Student: The target is an IPExxxVDY family protein from a Flavobacteriales bacterium.

Target sequence: MAKKKILTLDTGFDFILIGISSPLKDYRLCWAINKQCDLKLEREDDLEIWPSGQVASISFSFYTFEDLEDHATFHVIANKSREGWLVAEAREADYFLMIKGHMPRKSLTALISNLKAIPNVLTAYEIDPNKLKSAHNLLI

Starting antibody Fv, each chain numbered sequentially: VH: QVQLKQSGPGLVQPGGSLSITCTVSGFPLSKRYVHWVRQSPGKGLEWLGVIEKNGNTGYNTPFTSRLSINKDNSKSQVFFKMNSLQSNDTAIYYCARGLQFKPGVMSYWGQGTLVTVSA VL: DIQMTQSPVILSVSPGERVSFSCRASQSIDKDLHWYQQRTNGSPRLLIKYASILQSGIPSRFSGSGSGTDFTLSINSVESEDIADYYCQQSDSFPLTFGAGTKLELK

Here is the predicted structure of the unmutated complex.
Amino acid sequence: MAKKKILTLDTGFDFILIGISSPLKDYRLCWAINKQCDLKLEREDDLEIWPSGQVASISFSFYTFEDLEDHATFHVIANKSREGWLVAEAREADYFLMIKGHMPRKSLTALISNLKAIPNVLTAYEIDPNKLKSAHNLLI
Amino acid sequence: QVQLKQSGPGLVQPGGSLSITCTVSGFPLSKRYVHWVRQSPGKGLEWLGVIEKNGNTGYNTPFTSRLSINKDNSKSQVFFKMNSLQSNDTAIYYCARGLQFKPGVMSYWGQGTLVTVSA
Amino acid sequence: DIQMTQSPVILSVSPGERVSFSCRASQSIDKDLHWYQQRTNGSPRLLIKYASILQSGIPSRFSGSGSGTDFTLSINSVESEDIADYYCQQSDSFPLTFGAGTKLELK
Repeated sequence: MAKKKILTLDTGFDFILIGISSPLKDYRLCWAINKQCDLKLEREDDLEIWPSGQVASISFSFYTFEDLEDHATFHVIANKSREGWLVAEAREADYFLMIKGHMPRKSLTALISNLKAIPNVLTAYEIDPNKLKSAHNLLI
Repeated sequence: QVQLKQSGPGLVQPGGSLSITCTVSGFPLSKRYVHWVRQSPGKGLEWLGVIEKNGNTGYNTPFTSRLSINKDNSKSQVFFKMNSLQSNDTAIYYCARGLQFKPGVMSYWGQGTLVTVSA
Repeated sequence: DIQMTQSPVILSVSPGERVSFSCRASQSIDKDLHWYQQRTNGSPRLLIKYASILQSGIPSRFSGSGSGTDFTLSINSVESEDIADYYCQQSDSFPLTFGAGTKLELK
């Protein structure tokens, strides 16, 4: 490995991002995820952004599970709103599942497989947040 | 709350078989790994094997020929069976639950089952 | 198999003293190192996971540090209830392996 990226490691995105394509409403999707993946996602106040040049905020539904046992935090976040996109570069995702904390590769693979097994989840896939220009909207 | 309860102590003659039932509560057995670990004066804590969420098993190499772990998810029971016991198999045997996403971390342990192999 | 070496074998301390337990892995295990407490006649109890993360319900006087091959468990002010054996365990690779333990006793 060439020079260590010490500054970028300290300031980079330190979460796992999964895109989910599904026509399900947020509360239906989260209930299904809780059942299939044994999580306890709960609705929180919406995530709001203020797009450049706009006065009004755009709101996106936001769910959280803080898993103290596995020392990880899970968020489900809507990517689409009537007024715009949370991350426009990832239009194929209707929702994100964000994971803060360590997740072994085998466990992540199994989690994505479980997401795909939910009825009316069309696909789920890992996204590299460092390749997204709008990823700062996910710094929560 | 999460509990693992093990069947009581055993006295086994040399060459005999050991069976221990670990009954779990507070979590669905289909969603967690369950490990077996023994503790003896000679070898300390020794990992024996694991049964995974889907029923697949992994055994520590020295035990592959004589150890069998099974489960019944509907009864919340894990079954440990070991054959051909000798005196150096005298130990306290534990079942322990792994974490959901980090299964090698054993967060909850049974009370232990003392197994004595008479000379 | 990854060997886990604990030192010392016995720690004798007075109440209120700070104590440290050492664990060394035979190869790098990153932070996949966990600490257990076992009181006389008790089952192992998870204290610290992933080198430094305190398990829920464990007193804050316990802490852990380290990465790679060298790990430390510390108690910043020993209490009488801390009399126990302490074990490290790696989960980087199967088979899962434990150290031989360090016995903590009070003077």

Tutor: The structures are models, so every effect on binding is a prediction rather than a measurement.

Student: What happens with VH R32→I/Y108→I? R32, in CDR-H1, forms salt bridges with target D38 and E69, while Y108, in CDR-H3, only grazes E69.

Tutor: This mutant ranks worse than the starting design, which remains the template. Neither isoleucine keeps a steady contact, although VL K49 now rests against target H71. The lost charge pairing is a likely cause, but the two substitutions cannot be separated here.

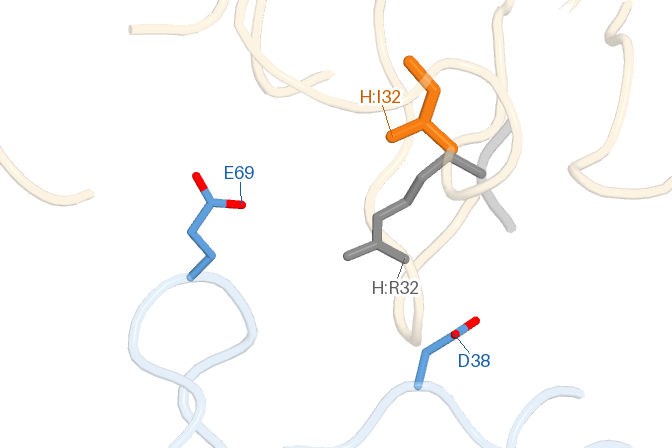
VH R32→I near target D38 and E69, with the old side chain gray, the new one orange and target residues blue. The close-ups each come from a single predicted structure, whose polar contacts are dashed; the discussion ignores those that don't recur across predictions.

Student: And VH R32→Y alone, at that same position between the two acids?

Tutor: It also ranks worse. Tyrosine just brushes target E69, and VH Q100 gains a hydrogen bond to the backbone of target D38. Neither neutral replacement can form salt bridges, which suggests that the positive charge matters.

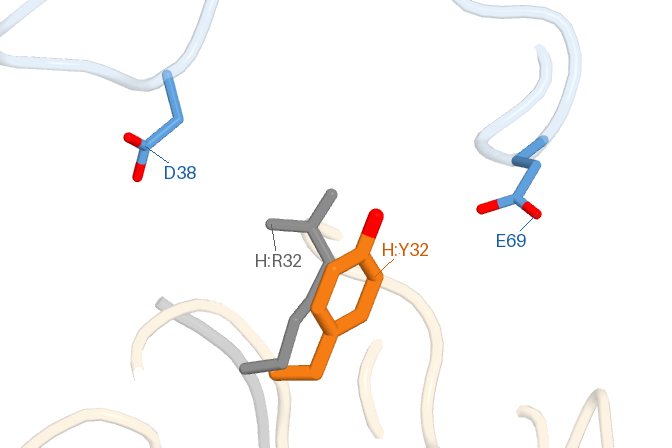
VH R32→Y with target D38 and E69.

Student: Next door, VH K31 hydrogen-bonds to the backbone of target K35 and lies against D38. What does K31→R do?

Tutor: The ranking is essentially unchanged, so the template keeps its lysine. Arginine still lies against D38 and forms a salt bridge with it, but the bond to K35 disappears. The gain and loss may cancel.

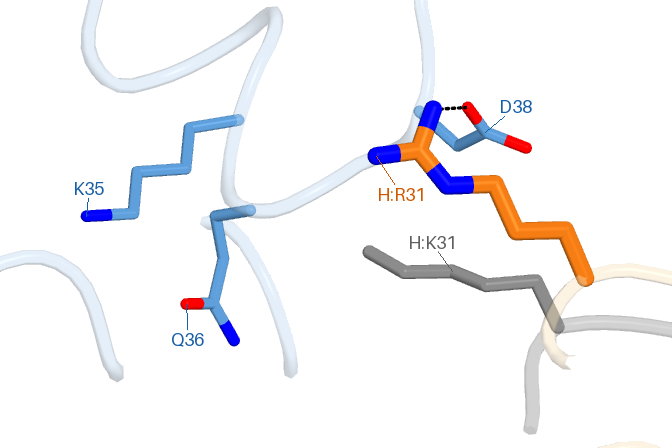
VH K31→R with target K35, Q36 and D38.

Student: How about VH F101→A? This CDR-H3 phenylalanine nestles among target L39, D70, F74, M103 and S107, and its backbone hydrogen-bonds to D70 and S107.

Tutor: That ranks far worse, and no reliable binding pose emerges. A methyl group probably leaves empty the largely hydrophobic pocket that the ring filled.

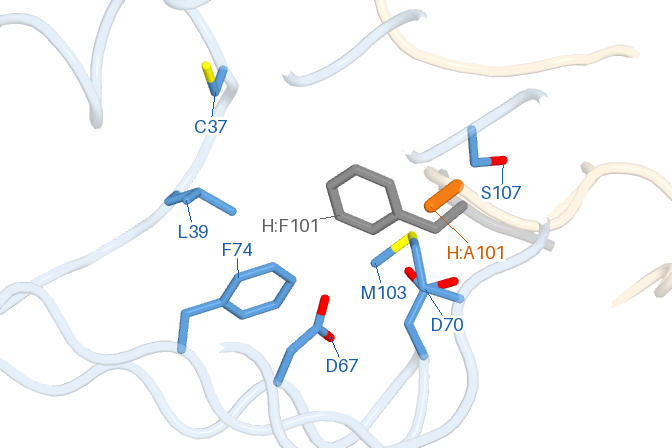
VH F101→A, laid onto the template's pose, with target C37, L39, D67, D70, F74, M103 and S107.

Student: Take VH F101→Y/VL I53→L. The first is at that pocket, and I53, in CDR-L2, leans on target H71.

Tutor: The pair ranks far worse, with no dependable placement on the target. The added hydroxyl may suit the pocket poorly, but this mutant alone cannot assign the blame.

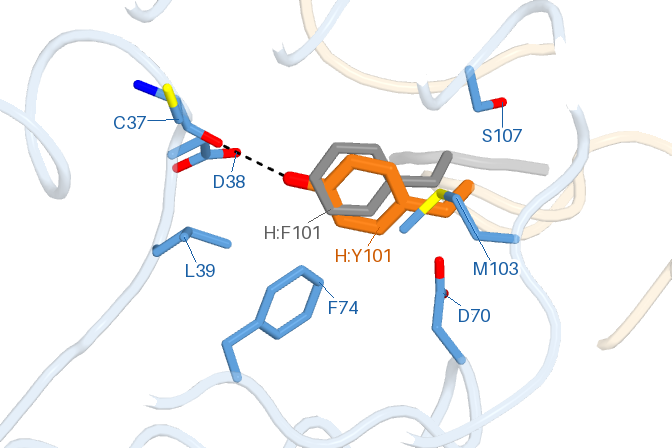
VH F101→Y with target C37, D38, L39, D70, F74, M103 and S107.

Student: What if the ring beside target L39, F74 and M103 becomes aliphatic, with VH F101→L?

Tutor: The result ranks far worse, and the pose is uncertain. Leucine is hydrophobic but smaller and branched, so the pocket seems to demand a particular shape as well.

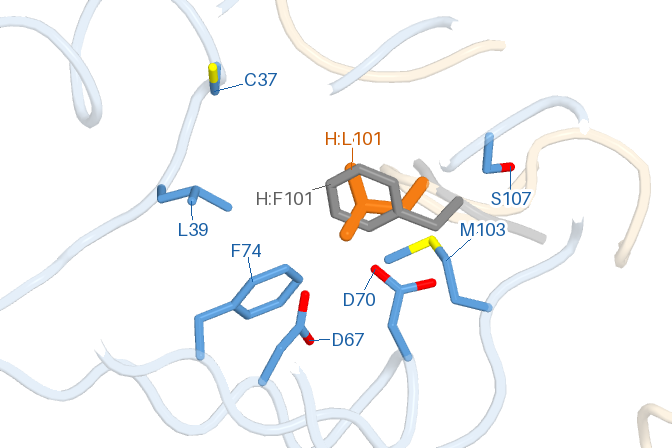
VH F101→L with target C37, L39, D67, D70, F74, M103 and S107.

Student: VH L99, also in CDR-H3, sits against target E69 and D70. How does L99→K fare?

Tutor: It ranks far worse and leaves no trustworthy pose to inspect. Acidic neighbors might seem to invite lysine, but leucine's compact shape may be what supports the fit here.

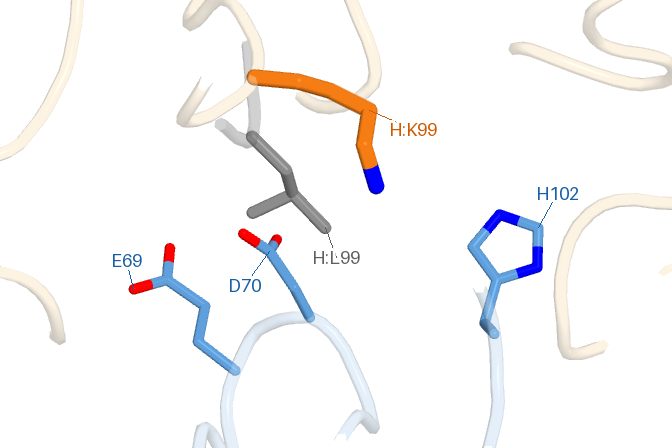
VH L99→K with target E69, D70 and H102.

Student: And VH R97→A/L99→F? R97, at the base of CDR-H3, has a salt bridge with target E69, and L99 touches E69 and D70.

Tutor: Together they rank far worse, without a credible pose. Alanine cannot pair with the acid, and phenylalanine could crowd the space that leucine occupies. Either or both may be responsible.

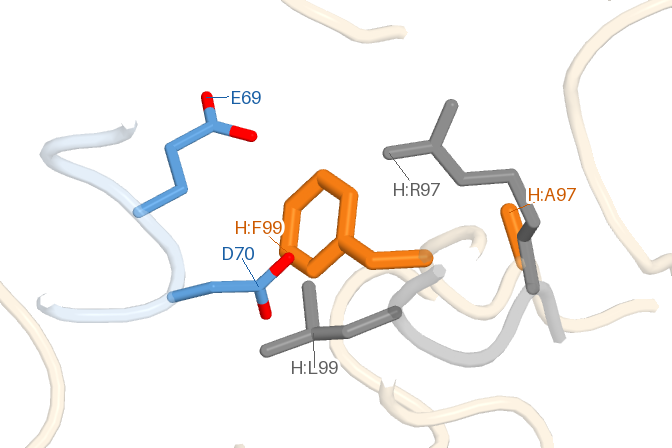
VH R97→A/L99→F with target E69 and D70.

Student: What comes of VH F101→V, in the pocket lined by target L39, F74 and M103?

Tutor: Valine ranks far worse, and the complex cannot be modeled with confidence. Its short, branched side chain presumably cannot reach the surfaces that the ring covers.

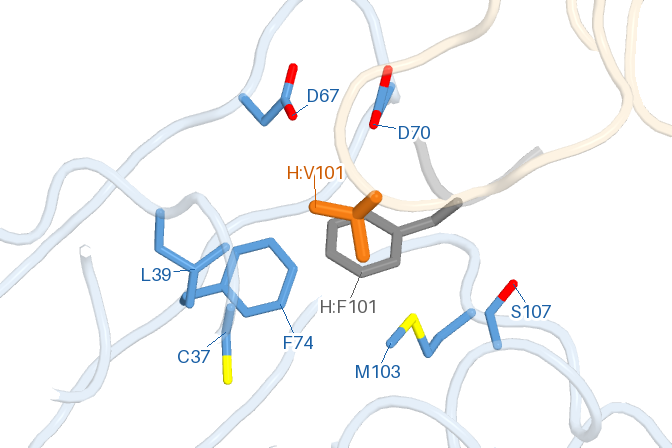
VH F101→V with target C37, L39, D67, D70, F74, M103 and S107.

Student: What about VH F101→Y by itself in that pocket?

Tutor: On its own it ranks far worse, again with no settled pose, so tyrosine is enough to account for the earlier result with VL I53→L. The ring is retained, which suggests that the hydroxyl lacks room or is costly to bury.

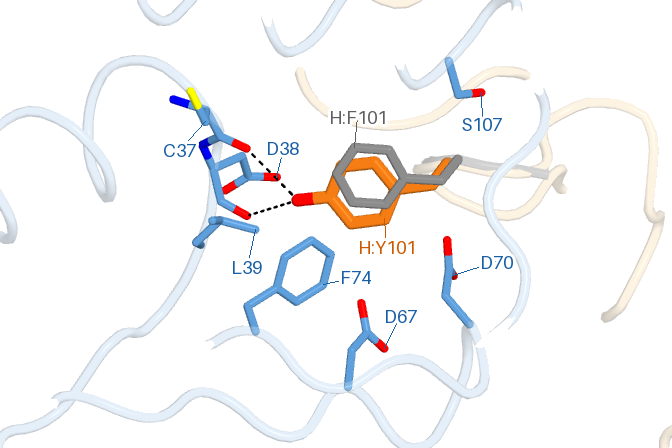
VH F101→Y with target C37, D38, L39, D67, D70, F74 and S107.

Student: VH S107, in CDR-H3, makes only glancing contact with target E69. What does S107→A bring?

Tutor: This one ranks better and becomes the template. Alanine has no lasting contact with the target, but neighboring VH Y108 now hydrogen-bonds to E69. The benefit may be indirect, with the loop settling so that the tyrosine can reach the acid.

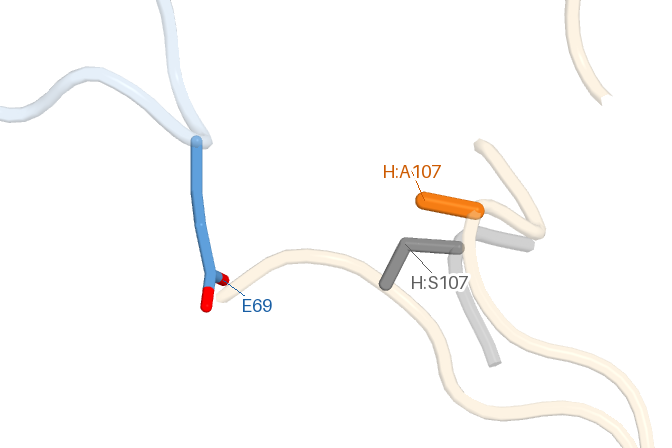
VH S107→A with target E69.

Student: On that template, consider VH F101→Y/VL K49→Y. F101 fills its pocket, and the framework residue K49 hydrogen-bonds to the backbone of target E69.

Tutor: The mutant ranks far worse, and its pose is unreliable. F101→Y already had that effect alone, so we learn little about VL K49.

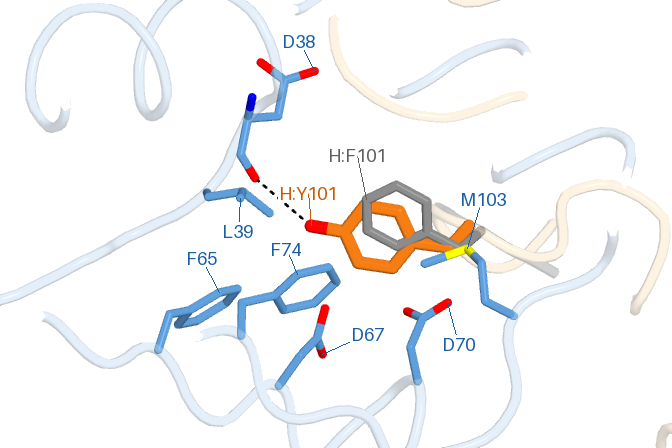
VH F101→Y with target D38, L39, F65, D67, D70, F74 and M103.

Student: How does VH K31→S/K102→H compare? In the template, K31 rests on target D38. K102, in CDR-H3, has a salt bridge with target D70, hydrogen-bonds to the backbones of target D70 and H102, and lies against target H102 and P104.

Tutor: It ranks better, and both substitutions enter the template. Serine scarcely reaches D38. The new histidine gives up the salt bridge but hydrogen-bonds to target D70 and H102, packs against both and P104, and keeps its own backbone bond to D70. A compact ring with polar nitrogens may suit this spot, though neither substitution can be credited separately.

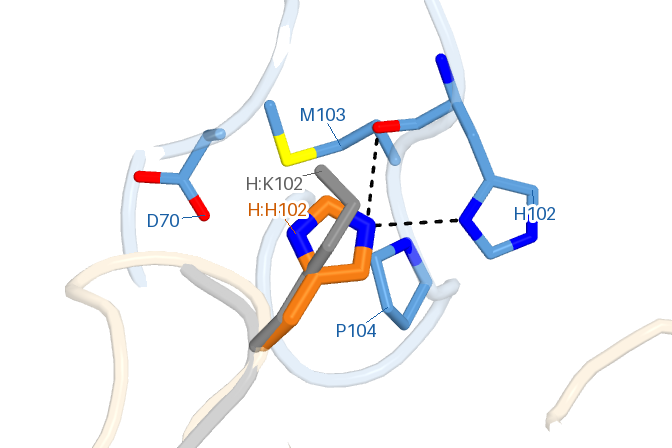
VH K102→H with target D70, H102, M103 and P104.

Student: And VH F101→V/Y108→H? F101 still occupies the pocket, while Y108 now packs against target E69 and hydrogen-bonds to it.

Tutor: This combination ranks far worse, yielding no convincing pose. Valine at 101 was already enough for such a drop, so the effect of histidine at 108 stays unknown.

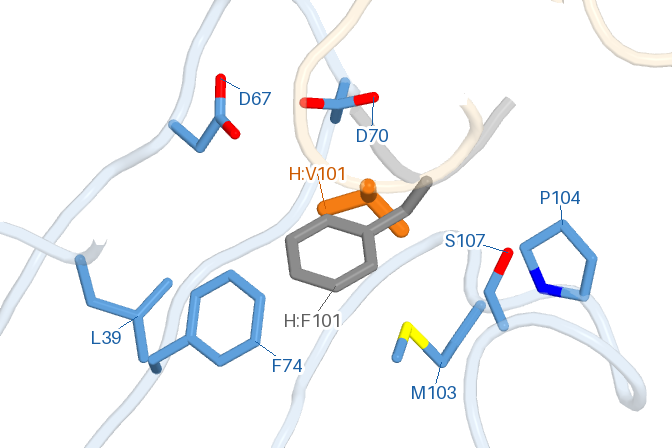
VH F101→V with target L39, D67, D70, F74, M103, P104 and S107.

Student: What does VH H102→I do to the histidine's hydrogen bonds with target D70 and H102, and its packing on those residues and P104?

Tutor: Isoleucine ranks worse, so histidine stays. The new side chain only skims D70 and P104, and the pose shifts. VH R32 loses its salt bridge to target D38, and VH L99 leaves D70. Meanwhile VH K53 pairs with D38, VL K49 hydrogen-bonds to target H71, and VL Y50 meets target H102. These gains apparently do not make up for a side chain that cannot hydrogen-bond.

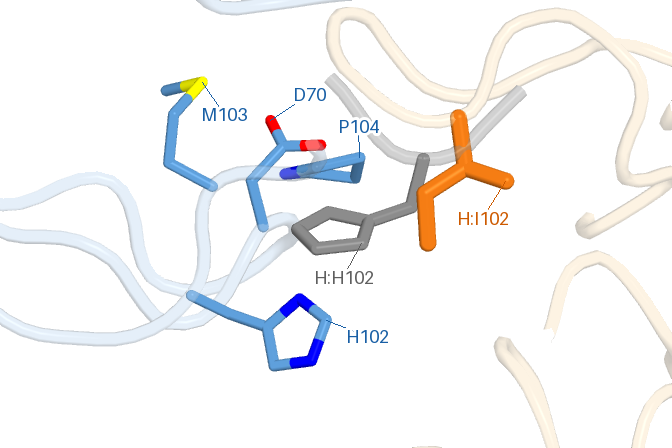
VH H102→I with target D70, H102, M103 and P104.

Student: What about VL I53→V, where isoleucine leans on target H71?

Tutor: With valine the design ranks better, and it takes over as the template. The H71 contact survives, and nearby VL Y50 now hydrogen-bonds to the backbone of target D70 and packs against target D70 and H102. The shorter side chain may let CDR-L2 settle closer.

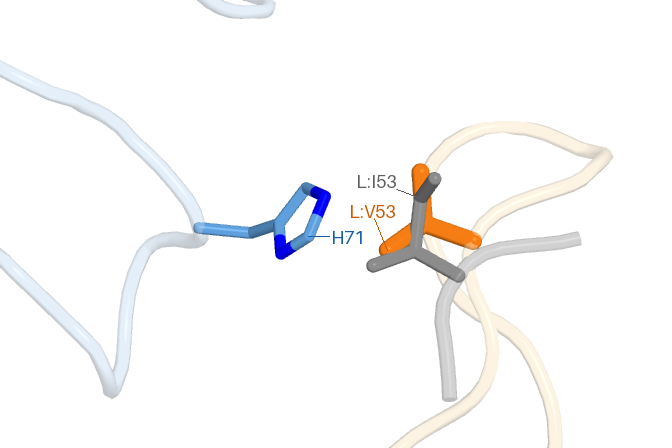
VL I53→V with target H71.

Student: Which design is best overall?

Tutor: That last one, carrying VH K31→S/K102→H/S107→A and VL I53→V. It ranks far better than the start, and its interface is predicted with confidence.

Final sequence: VH: QVQLKQSGPGLVQPGGSLSITCTVSGFPLSSRYVHWVRQSPGKGLEWLGVIEKNGNTGYNTPFTSRLSINKDNSKSQVFFKMNSLQSNDTAIYYCARGLQFHPGVMAYWGQGTLVTVSA VL: DIQMTQSPVILSVSPGERVSFSCRASQSIDKDLHWYQQRTNGSPRLLIKYASVLQSGIPSRFSGSGSGTDFTLSINSVESEDIADYYCQQSDSFPLTFGAGTKLELK

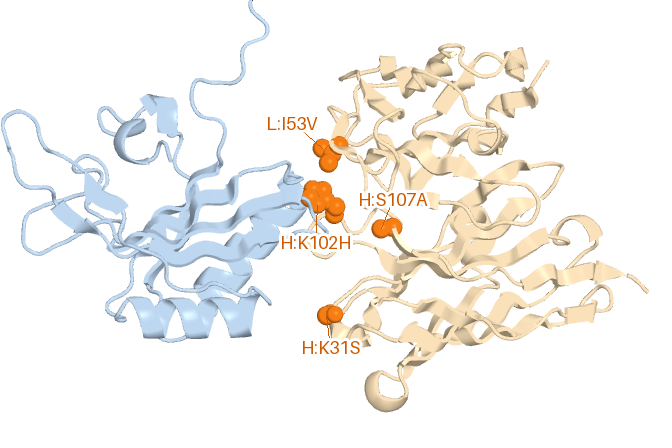
The whole final complex, with the target pale blue, the binder pale orange and side chains that differ from the start as orange spheres.

Student: So what does this target want from a binder?

Tutor: The predictions favor phenylalanine at VH 101, in the pocket formed by target L39, D70, F74 and M103. For the acidic patch, they favor arginine at VH 32, bridging target D38 and E69, and leucine at VH 99, against E69 and D70. VH R97 and Y108 also engage E69, and VL K49 binds its backbone, though none of these was changed alone.

At VH 102 they favor a side chain that both packs and hydrogen-bonds, as histidine does with target D70 and H102. Small residues at VH 107 and VL 53, alanine and valine, appear to help the neighboring tyrosines reach the target. VH 31 seems tolerant.

The changes to avoid, by these predictions, are shrinking VH F101 or adding a hydroxyl to it, removing the charge at VH 32, and putting lysine at VH 99 or isoleucine at VH 102.